Student: The target is a DZANK-type domain-containing protein from the FCB group, possibly just one domain of it: MKKEVTDQKYKICPNCSFFCSISESDEYCSLCGAKLIDICLNCGESITNPYAQFCKYCGAQYPGRKKDEKKSKREMKF

The starting binder is an antibody Fv: VH: DVQLVESGGGLVQPGGSLRLSCTVSGITRGKYIMTWVRQAPGKGLEYIGYIDDDGSTNYADSVKGRFTISKDTSKNTVYLQMNSLRAEDTAVYYCARQFEGYNFLSLWGQGTLVTVSS VL: DIQMTQSPSTLSASVGDRVTITCQSSQNLSSPIYISWYQQKPGKAPKLLIYWASILDSGVPSRFSGSGSGTEFTLTISSLQPDDFATYYCAGKDSSGRTTFGQGTKLEIK

Structure prediction before any mutation:
Amino acid sequence: MKKEVTDQKYKICPNCSFFCSISESDEYCSLCGAKLIDICLNCGESITNPYAQFCKYCGAQYPGRKKDEKKSKREMKF
Amino acid sequence: DVQLVESGGGLVQPGGSLRLSCTVSGITRGKYIMTWVRQAPGKGLEYIGYIDDDGSTNYADSVKGRFTISKDTSKNTVYLQMNSLRAEDTAVYYCARQFEGYNFLSLWGQGTLVTVSS
Amino acid sequence: DIQMTQSPSTLSASVGDRVTITCQSSQNLSSPIYISWYQQKPGKAPKLLIYWASILDSGVPSRFSGSGSGTEFTLTISSLQPDDFATYYCAGKDSSGRTTFGQGTKLEIK
Repeated sequence: MKKEVTDQKYKICPNCSFFCSISESDEYCSLCGAKLIDICLNCGESITNPYAQFCKYCGAQYPGRKKDEKKSKREMKF
Repeated sequence: DVQLVESGGGLVQPGGSLRLSCTVSGITRGKYIMTWVRQAPGKGLEYIGYIDDDGSTNYADSVKGRFTISKDTSKNTVYLQMNSLRAEDTAVYYCARQFEGYNFLSLWGQGTLVTVSS
Repeated sequence: DIQMTQSPSTLSASVGDRVTITCQSSQNLSSPIYISWYQQKPGKAPKLLIYWASILDSGVPSRFSGSGSGTEFTLTISSLQPDDFATYYCAGKDSSGRTTFGQGTKLEIK
């Protein structure tokens, strides 16, 4: 059994830097209103690092991610 | 990287049959819907049908009853069985993938040409 | 079934121009998540450009944008580049899961 894999999944905003845990009820970004995504749109794998610019499984770029983009202040405290 | 590769196109006589394949190569996870879309020479894109992760299908009225979509999950392959082919079925046939819950065709193959001619 | 009507059928413009392509659905799409835009160059497969009406696919230049709701949706190129010479298709998804394409807009660079 892989350690920690099932505990750390996220939804990310494809338009801005917002994210939340997969367990939250959010369907839409509370910052910009875009519908959230919870998978890599290239390979379908779950998102386990909401700060990553690239999917660690297939290397495809996540939408909305930019280097040094401001993160949601609420999400950063967790 | 993830790719869709269509195969099985060629020249076939009217009334004949042909089976197209669409194979997913590369790492892919999750539930997805595979859609067939065709494009007649010089024309626009035309929806043909889909098969979802559960095996449920939908077909455009123009092909219903003549075309059948099926899949072999062990081979990561979706099939388009085309029967009773007509001249107007001449087109490039694309497969395109949609993840469940994501209402857009995120990945397209390069297409395979089907020519229906005497 | 829904119908997607694009206008114009052909658009001619110069490099640097702002261009807009319109797509109208025959029925109210209850959410913009059912609208996507595709770019196709001659001899090539279509490529996803915009999904959920306004979200750029990864790698799509920021000069592209999408907007709209209800029955009318637009694709805009803010400063036309030579690489943008292509045919553009909108697509809508209905409640049965069927995808319907507009008839296409051929963008010609003058």

Where do they meet?

Tutor: On the target's loops, chiefly from Lys35 to Glu45. I mark antibody residues H: or L:, numbered sequentially along each chain, and leave target residues unprefixed. CDR-H3 covers the area around Leu41, CDR-H1 meets Cys43 and Glu45, and CDR-L2 reaches Pro14, Lys35, Ile37 and Gln61. All the structures and binding effects here are a model's predictions, plausible perhaps, but unmeasured.

Student: What does the first round's change, H:Ser106Ile in CDR-H3, do?

Tutor: It is predicted to weaken binding, so the starting antibody remains the working design. H:Ser106 only grazes Leu41, and the variant cannot be placed reliably on the target. Isoleucine may be too bulky here, but the contacts don't settle that.

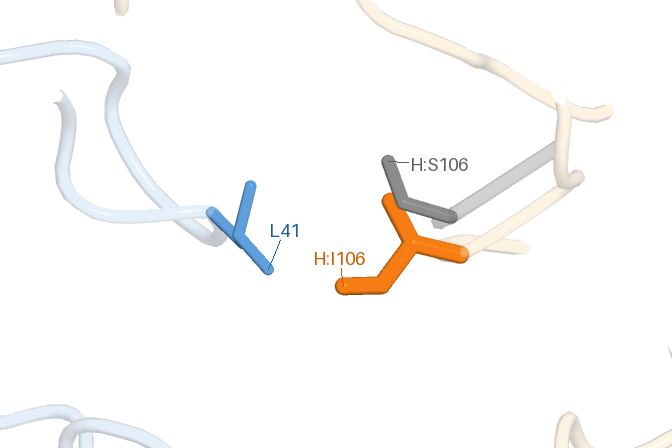
H:Ser106Ile beside Leu41, with the old side chain in gray, the new one in orange and the target in blue. The close-ups each come from a single predicted structure, whose polar contacts are dashed; a bond that most other predictions lack is treated as absent in the text.

Student: And H:Phe99Leu, in the same loop?

Tutor: It scores far below the working design and is dropped. The H:Phe99 ring lies across Ile39 and the stretch from Leu41 to Gly44, whereas leucine yields no trustworthy pose. Leucine is also hydrophobic, so I infer that this surface needs the breadth of a flat ring.

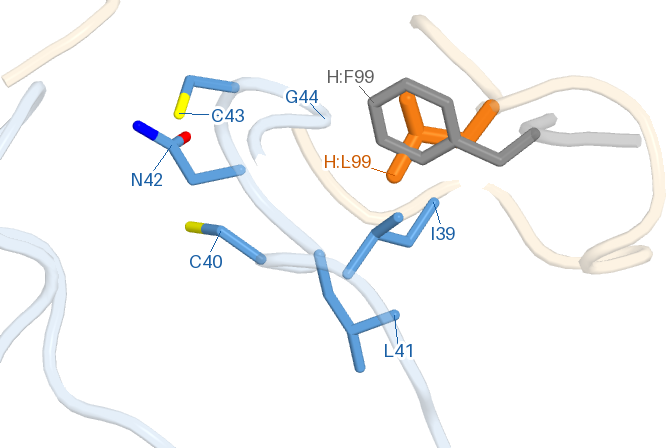
H:Phe99Leu with target residues Ile39 through Gly44.

Student: What about H:Tyr102Ser, also in CDR-H3?

Tutor: That is computed to be highly unfavorable and is set aside. H:Tyr102 rests against Ile37, Ile39 and Leu41 while hydrogen bonding to the backbone and side chain of Asp38. With serine, the binding arrangement is uncertain. It keeps a hydroxyl, but is probably too short to reach Asp38 or cover those hydrophobic residues.

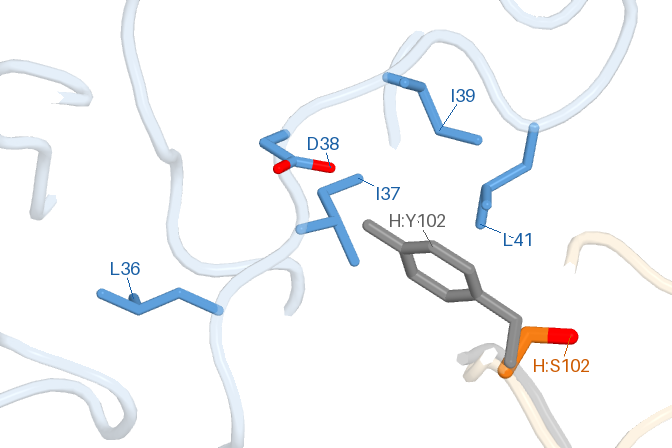
H:Tyr102Ser laid onto the earlier design's pose, near Ile37, Asp38, Ile39 and Leu41.

Student: How does H:Tyr102Asp fare?

Tutor: It is predicted to destabilize the complex severely, so tyrosine stays. Again no dependable pose emerges. Aspartate gives up the ring and would bring a negative charge toward Asp38 and its hydrophobic neighbors. Since serine also does so badly, losing the tyrosine may be explanation enough.

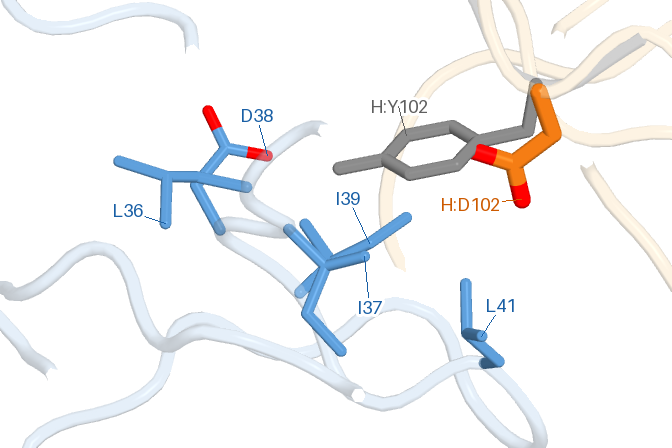
H:Tyr102Asp superimposed on the earlier design's pose, with Leu36 through Ile39 and Leu41.

Student: What happens with L:Ile33Glu, in CDR-L1?

Tutor: It is predicted to strengthen binding and enters the working design. L:Ile33 hardly reaches Lys35, but glutamate lies against it and forms a salt bridge. The likely gain comes from giving a positively charged target residue a complementary partner where isoleucine offers little.

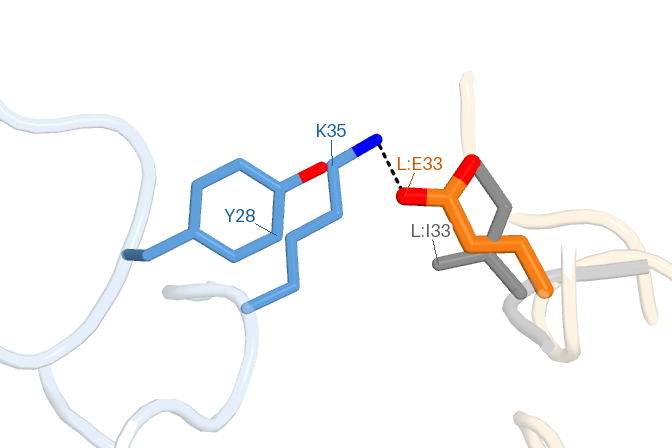
L:Ile33Glu with the target's Tyr28 and Lys35.

Student: And H:Arg97Thr, at the start of CDR-H3?

Tutor: This change is predicted to be deleterious and is not kept. H:Arg97 hydrogen bonds to the backbone of Leu41 and Asn42, while threonine makes no lasting contact with the target. Arginine carries its hydrogen bond donors on a long arm, and threonine presumably cannot span the gap.

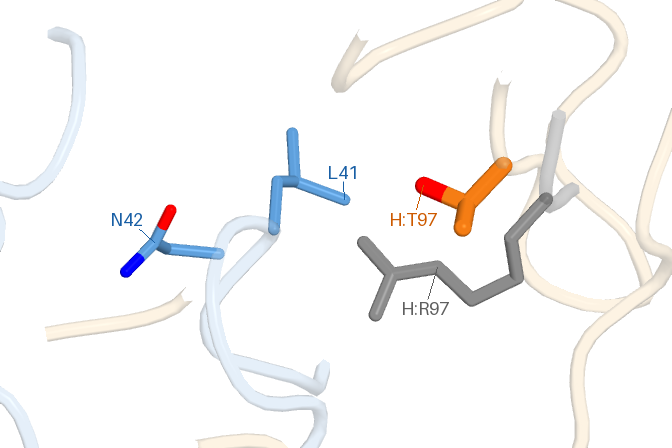
H:Arg97Thr opposite Leu41 and Asn42.

Student: This round combines H:Ile27Lys/H:Phe99Gln/H:Tyr102Asp/L:Ser58Phe, across CDR-H1, CDR-H3 and CDR-L2. What comes of it?

Tutor: The set is predicted to weaken binding greatly, and none of it is adopted. It removes the rings at H:99 and H:102, and replaces L:Ser58, which touches Gln61 and hydrogen bonds to its backbone. H:Ile27 only brushes Cys43 and Glu45. The variant's placement is too uncertain to describe new contacts. H:Tyr102Asp is very damaging alone and could account for the result, so the other changes can't be judged separately.

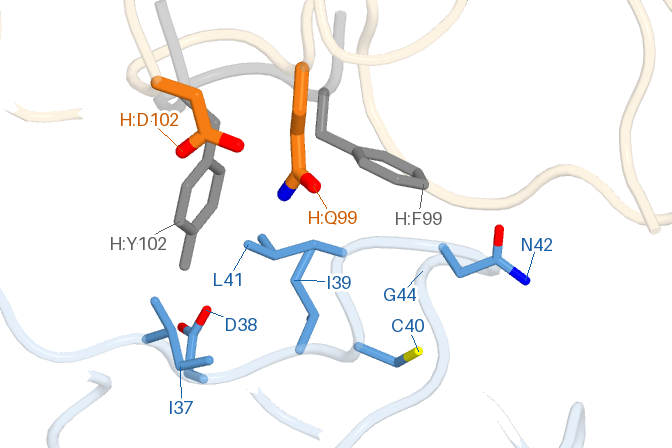
H:Phe99Gln/H:Tyr102Asp with Ile37 through Asn42 and Gly44.

Student: What does H:Phe99Trp do by itself?

Tutor: It is predicted to be neutral, so the working design keeps phenylalanine. Tryptophan still covers Ile39, Leu41, Cys43 and Gly44. It loses the packing against Asn42 but adds a hydrogen bond to the Leu41 backbone, which its ring NH can donate. These may offset each other, and the contrast with leucine supports a preference for an aromatic ring.

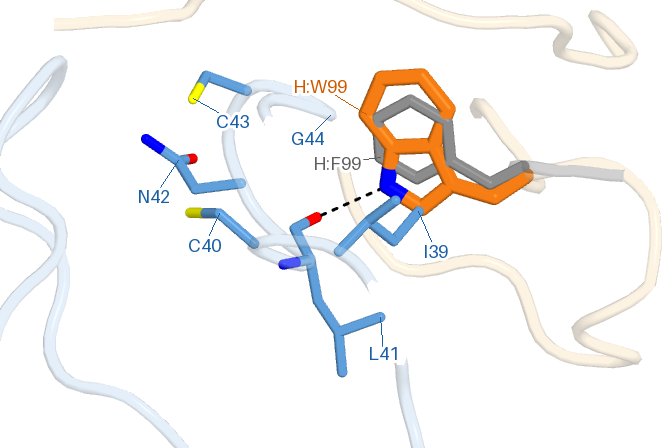
H:Phe99Trp against the target loop from Ile39 to Gly44.

Student: And H:Phe99Gly/H:Tyr102Phe/H:Phe104Met/L:Ile55Leu, in CDR-H3 and CDR-L2?

Tutor: Together they score far below the working design and are discarded. Beforehand, H:Phe104 sits against Leu41 and L:Ile55 against Pro14; afterward, there is no reliable pose. Glycine removes the whole side chain at H:99, and phenylalanine at H:102 lacks the hydroxyl for bonding to Asp38. I suspect the glycine, given the leucine result at H:99, but nothing isolates it.

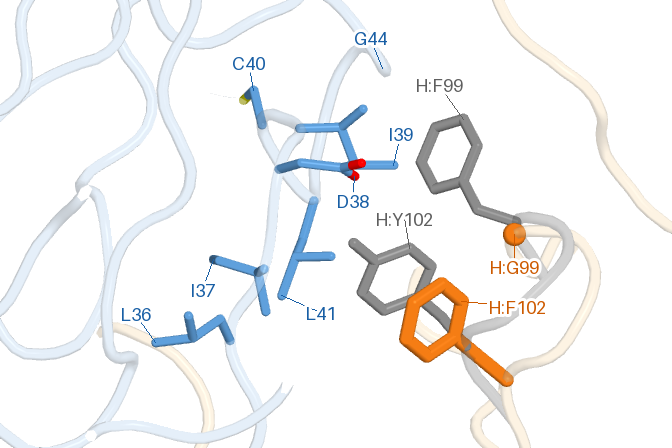
H:Phe99Gly/H:Tyr102Phe laid onto the earlier design's pose, with Leu36 through Leu41 and Gly44.

Student: How about H:Ile27Gln, in CDR-H1?

Tutor: It scores about level with the working design, which stays as it is. Isoleucine has only glancing contact with Cys43 and Glu45, and glutamine merely skims Cys43. Little seems to be lost or gained by making this side chain polar.

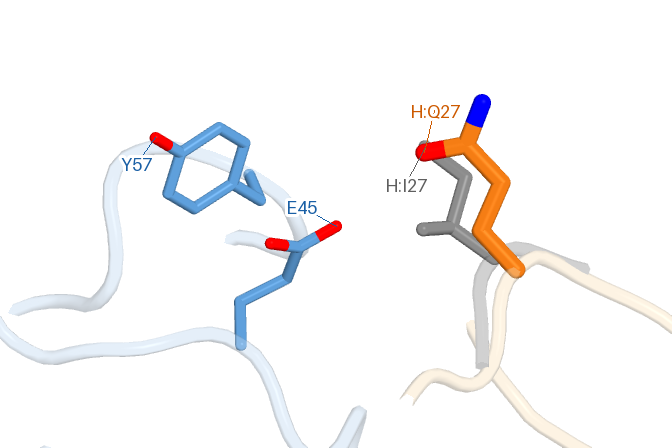
H:Ile27Gln with the target's Glu45 and Tyr57.

Student: What about the framework change L:Tyr51Phe?

Tutor: It is computed to be favorable and is carried forward alongside L:Ile33Glu. Tyrosine lies against Leu41, and phenylalanine keeps that contact while also meeting Pro63. Shedding the hydroxyl may let the ring settle better against these nonpolar residues. Elsewhere, L:Glu33 gains a hydrogen bond to Tyr28, so part of the benefit could be indirect.

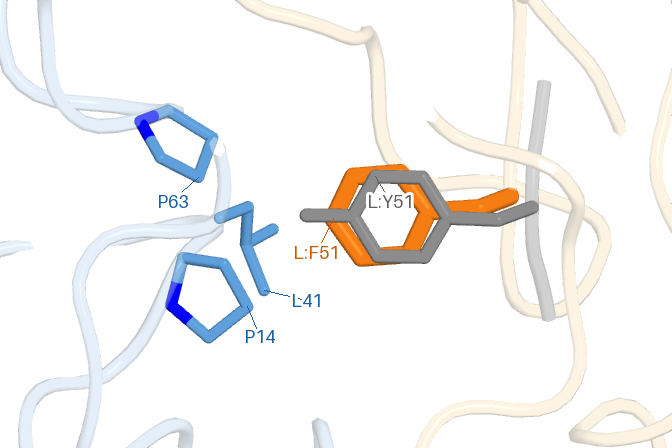
L:Tyr51Phe among Pro14, Leu41 and Pro63.

Student: Back in CDR-H1, what is the effect of H:Arg29Tyr?

Tutor: Predicted binding is essentially unchanged, and arginine stays. The backbone of H:Arg29 hydrogen bonds to the backbone of Cys43, and the residue leans on Glu45. Tyrosine preserves this and adds packing against Cys43 and Gly44, with no evident return for the extra contact.

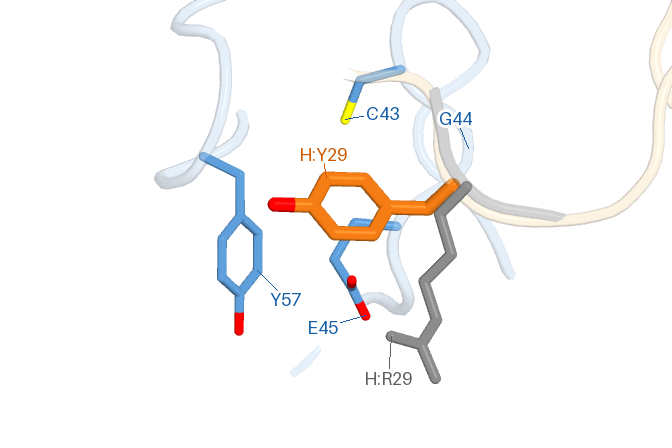
H:Arg29Tyr near Cys43, Gly44, Glu45 and Tyr57.

Student: And H:Arg29Ser?

Tutor: That too is predicted to be neutral and is not taken up. Even serine keeps the backbone bond to Cys43 and the contact with Glu45. Arginine forms a salt bridge with Glu45 in the starting complex, but it is already absent from the working design. With such different side chains tolerated, this position probably contributes mainly through its backbone.

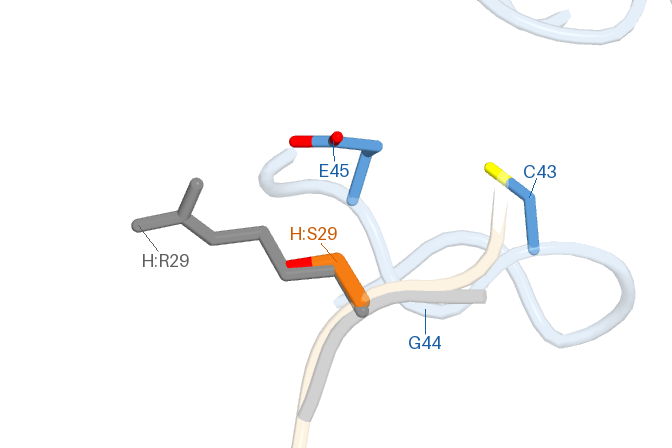
H:Arg29Ser beside Cys43, Gly44 and Glu45.

Student: What does H:Arg97Asp do in CDR-H3?

Tutor: It is predicted to be strongly deleterious, so arginine is retained. The hydrogen bonds to the Leu41 and Asn42 backbone vanish, and no persistent contact replaces them. Threonine loses them too, at a smaller cost. Aspartate may do more harm because it puts a negative charge where backbone carbonyl oxygens favor a donor.

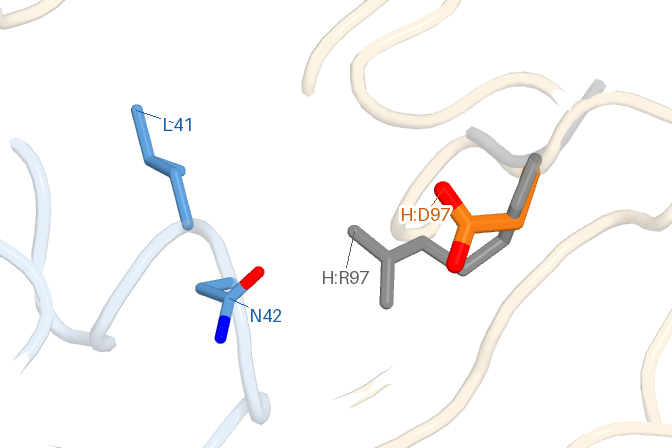
H:Arg97Asp with the target's Leu41 and Asn42.

Student: How does H:Ile27Gln/H:Phe99Trp/H:Glu100Arg/H:Ser106Thr fare, across CDR-H1 and CDR-H3?

Tutor: The combination is predicted to stabilize the complex and becomes the working design. H:Gln27 now hydrogen bonds to Glu45, where isoleucine only brushes Cys43. H:Trp99 again trades packing against Asn42 for a hydrogen bond to the Leu41 backbone. Neither glutamate nor arginine at H:100 holds a contact with the target, and H:Thr106 grazes Leu41 as serine does.

The changes at H:27 and H:99 are each neutral alone in an earlier working design, and the others are never tried alone. The new hydrogen bonds may help, but no single change can take the credit.

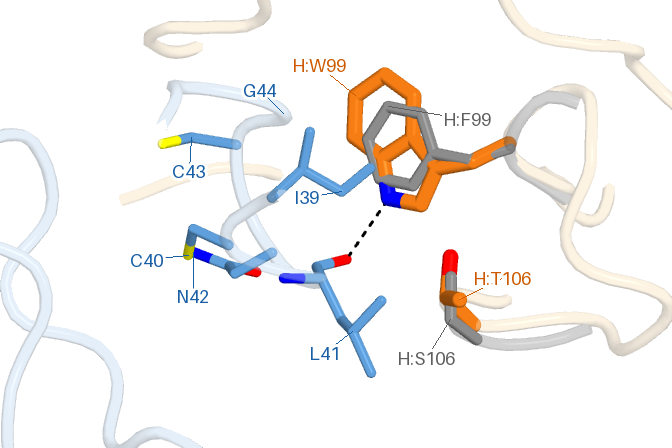
H:Phe99Trp/H:Ser106Thr with target residues Ile39 through Gly44.

Student: Which design is best overall?

Tutor: The one from that round: VH: DVQLVESGGGLVQPGGSLRLSCTVSGQTRGKYIMTWVRQAPGKGLEYIGYIDDDGSTNYADSVKGRFTISKDTSKNTVYLQMNSLRAEDTAVYYCARQWRGYNFLTLWGQGTLVTVSS VL: DIQMTQSPSTLSASVGDRVTITCQSSQNLSSPEYISWYQQKPGKAPKLLIFWASILDSGVPSRFSGSGSGTEFTLTISSLQPDDFATYYCAGKDSSGRTTFGQGTKLEIK

It carries H:Ile27Gln/H:Phe99Trp/H:Glu100Arg/H:Ser106Thr and L:Ile33Glu/L:Tyr51Phe. It scores far above the start, and its interface is predicted with confidence.

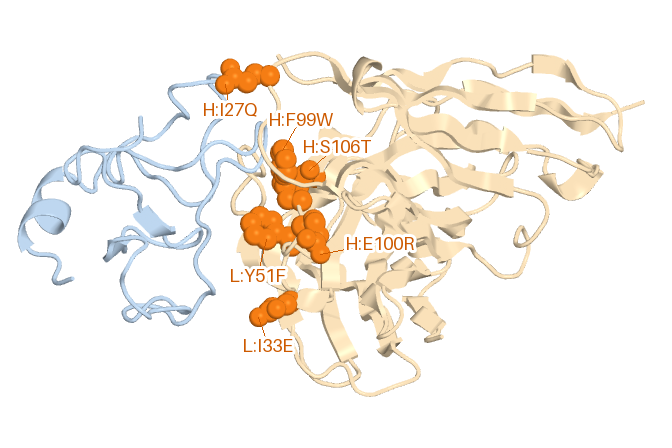
The whole final complex, with the target in pale blue, the binder in pale orange and side chains that differ from the start as orange spheres.

Student: So what does this target want from a binder?

Tutor: The predictions favor aromatic cover over Ile37, Ile39 and Leu41, together with hydrogen bonds to that loop's backbone. That means phenylalanine or tryptophan at H:99, tyrosine at H:102 reaching Asp38, and arginine at H:97 reaching the backbone of Leu41 and Asn42. Around this core they favor glutamate at L:33 facing Lys35 and phenylalanine at L:51 against Leu41 and Pro63. H:29 accepts varied side chains while keeping its backbone bond to Cys43, and H:27 accepts isoleucine or glutamine.

They argue against giving up the ring at H:99, against short or acidic side chains at H:97 and H:102, and against isoleucine at H:106.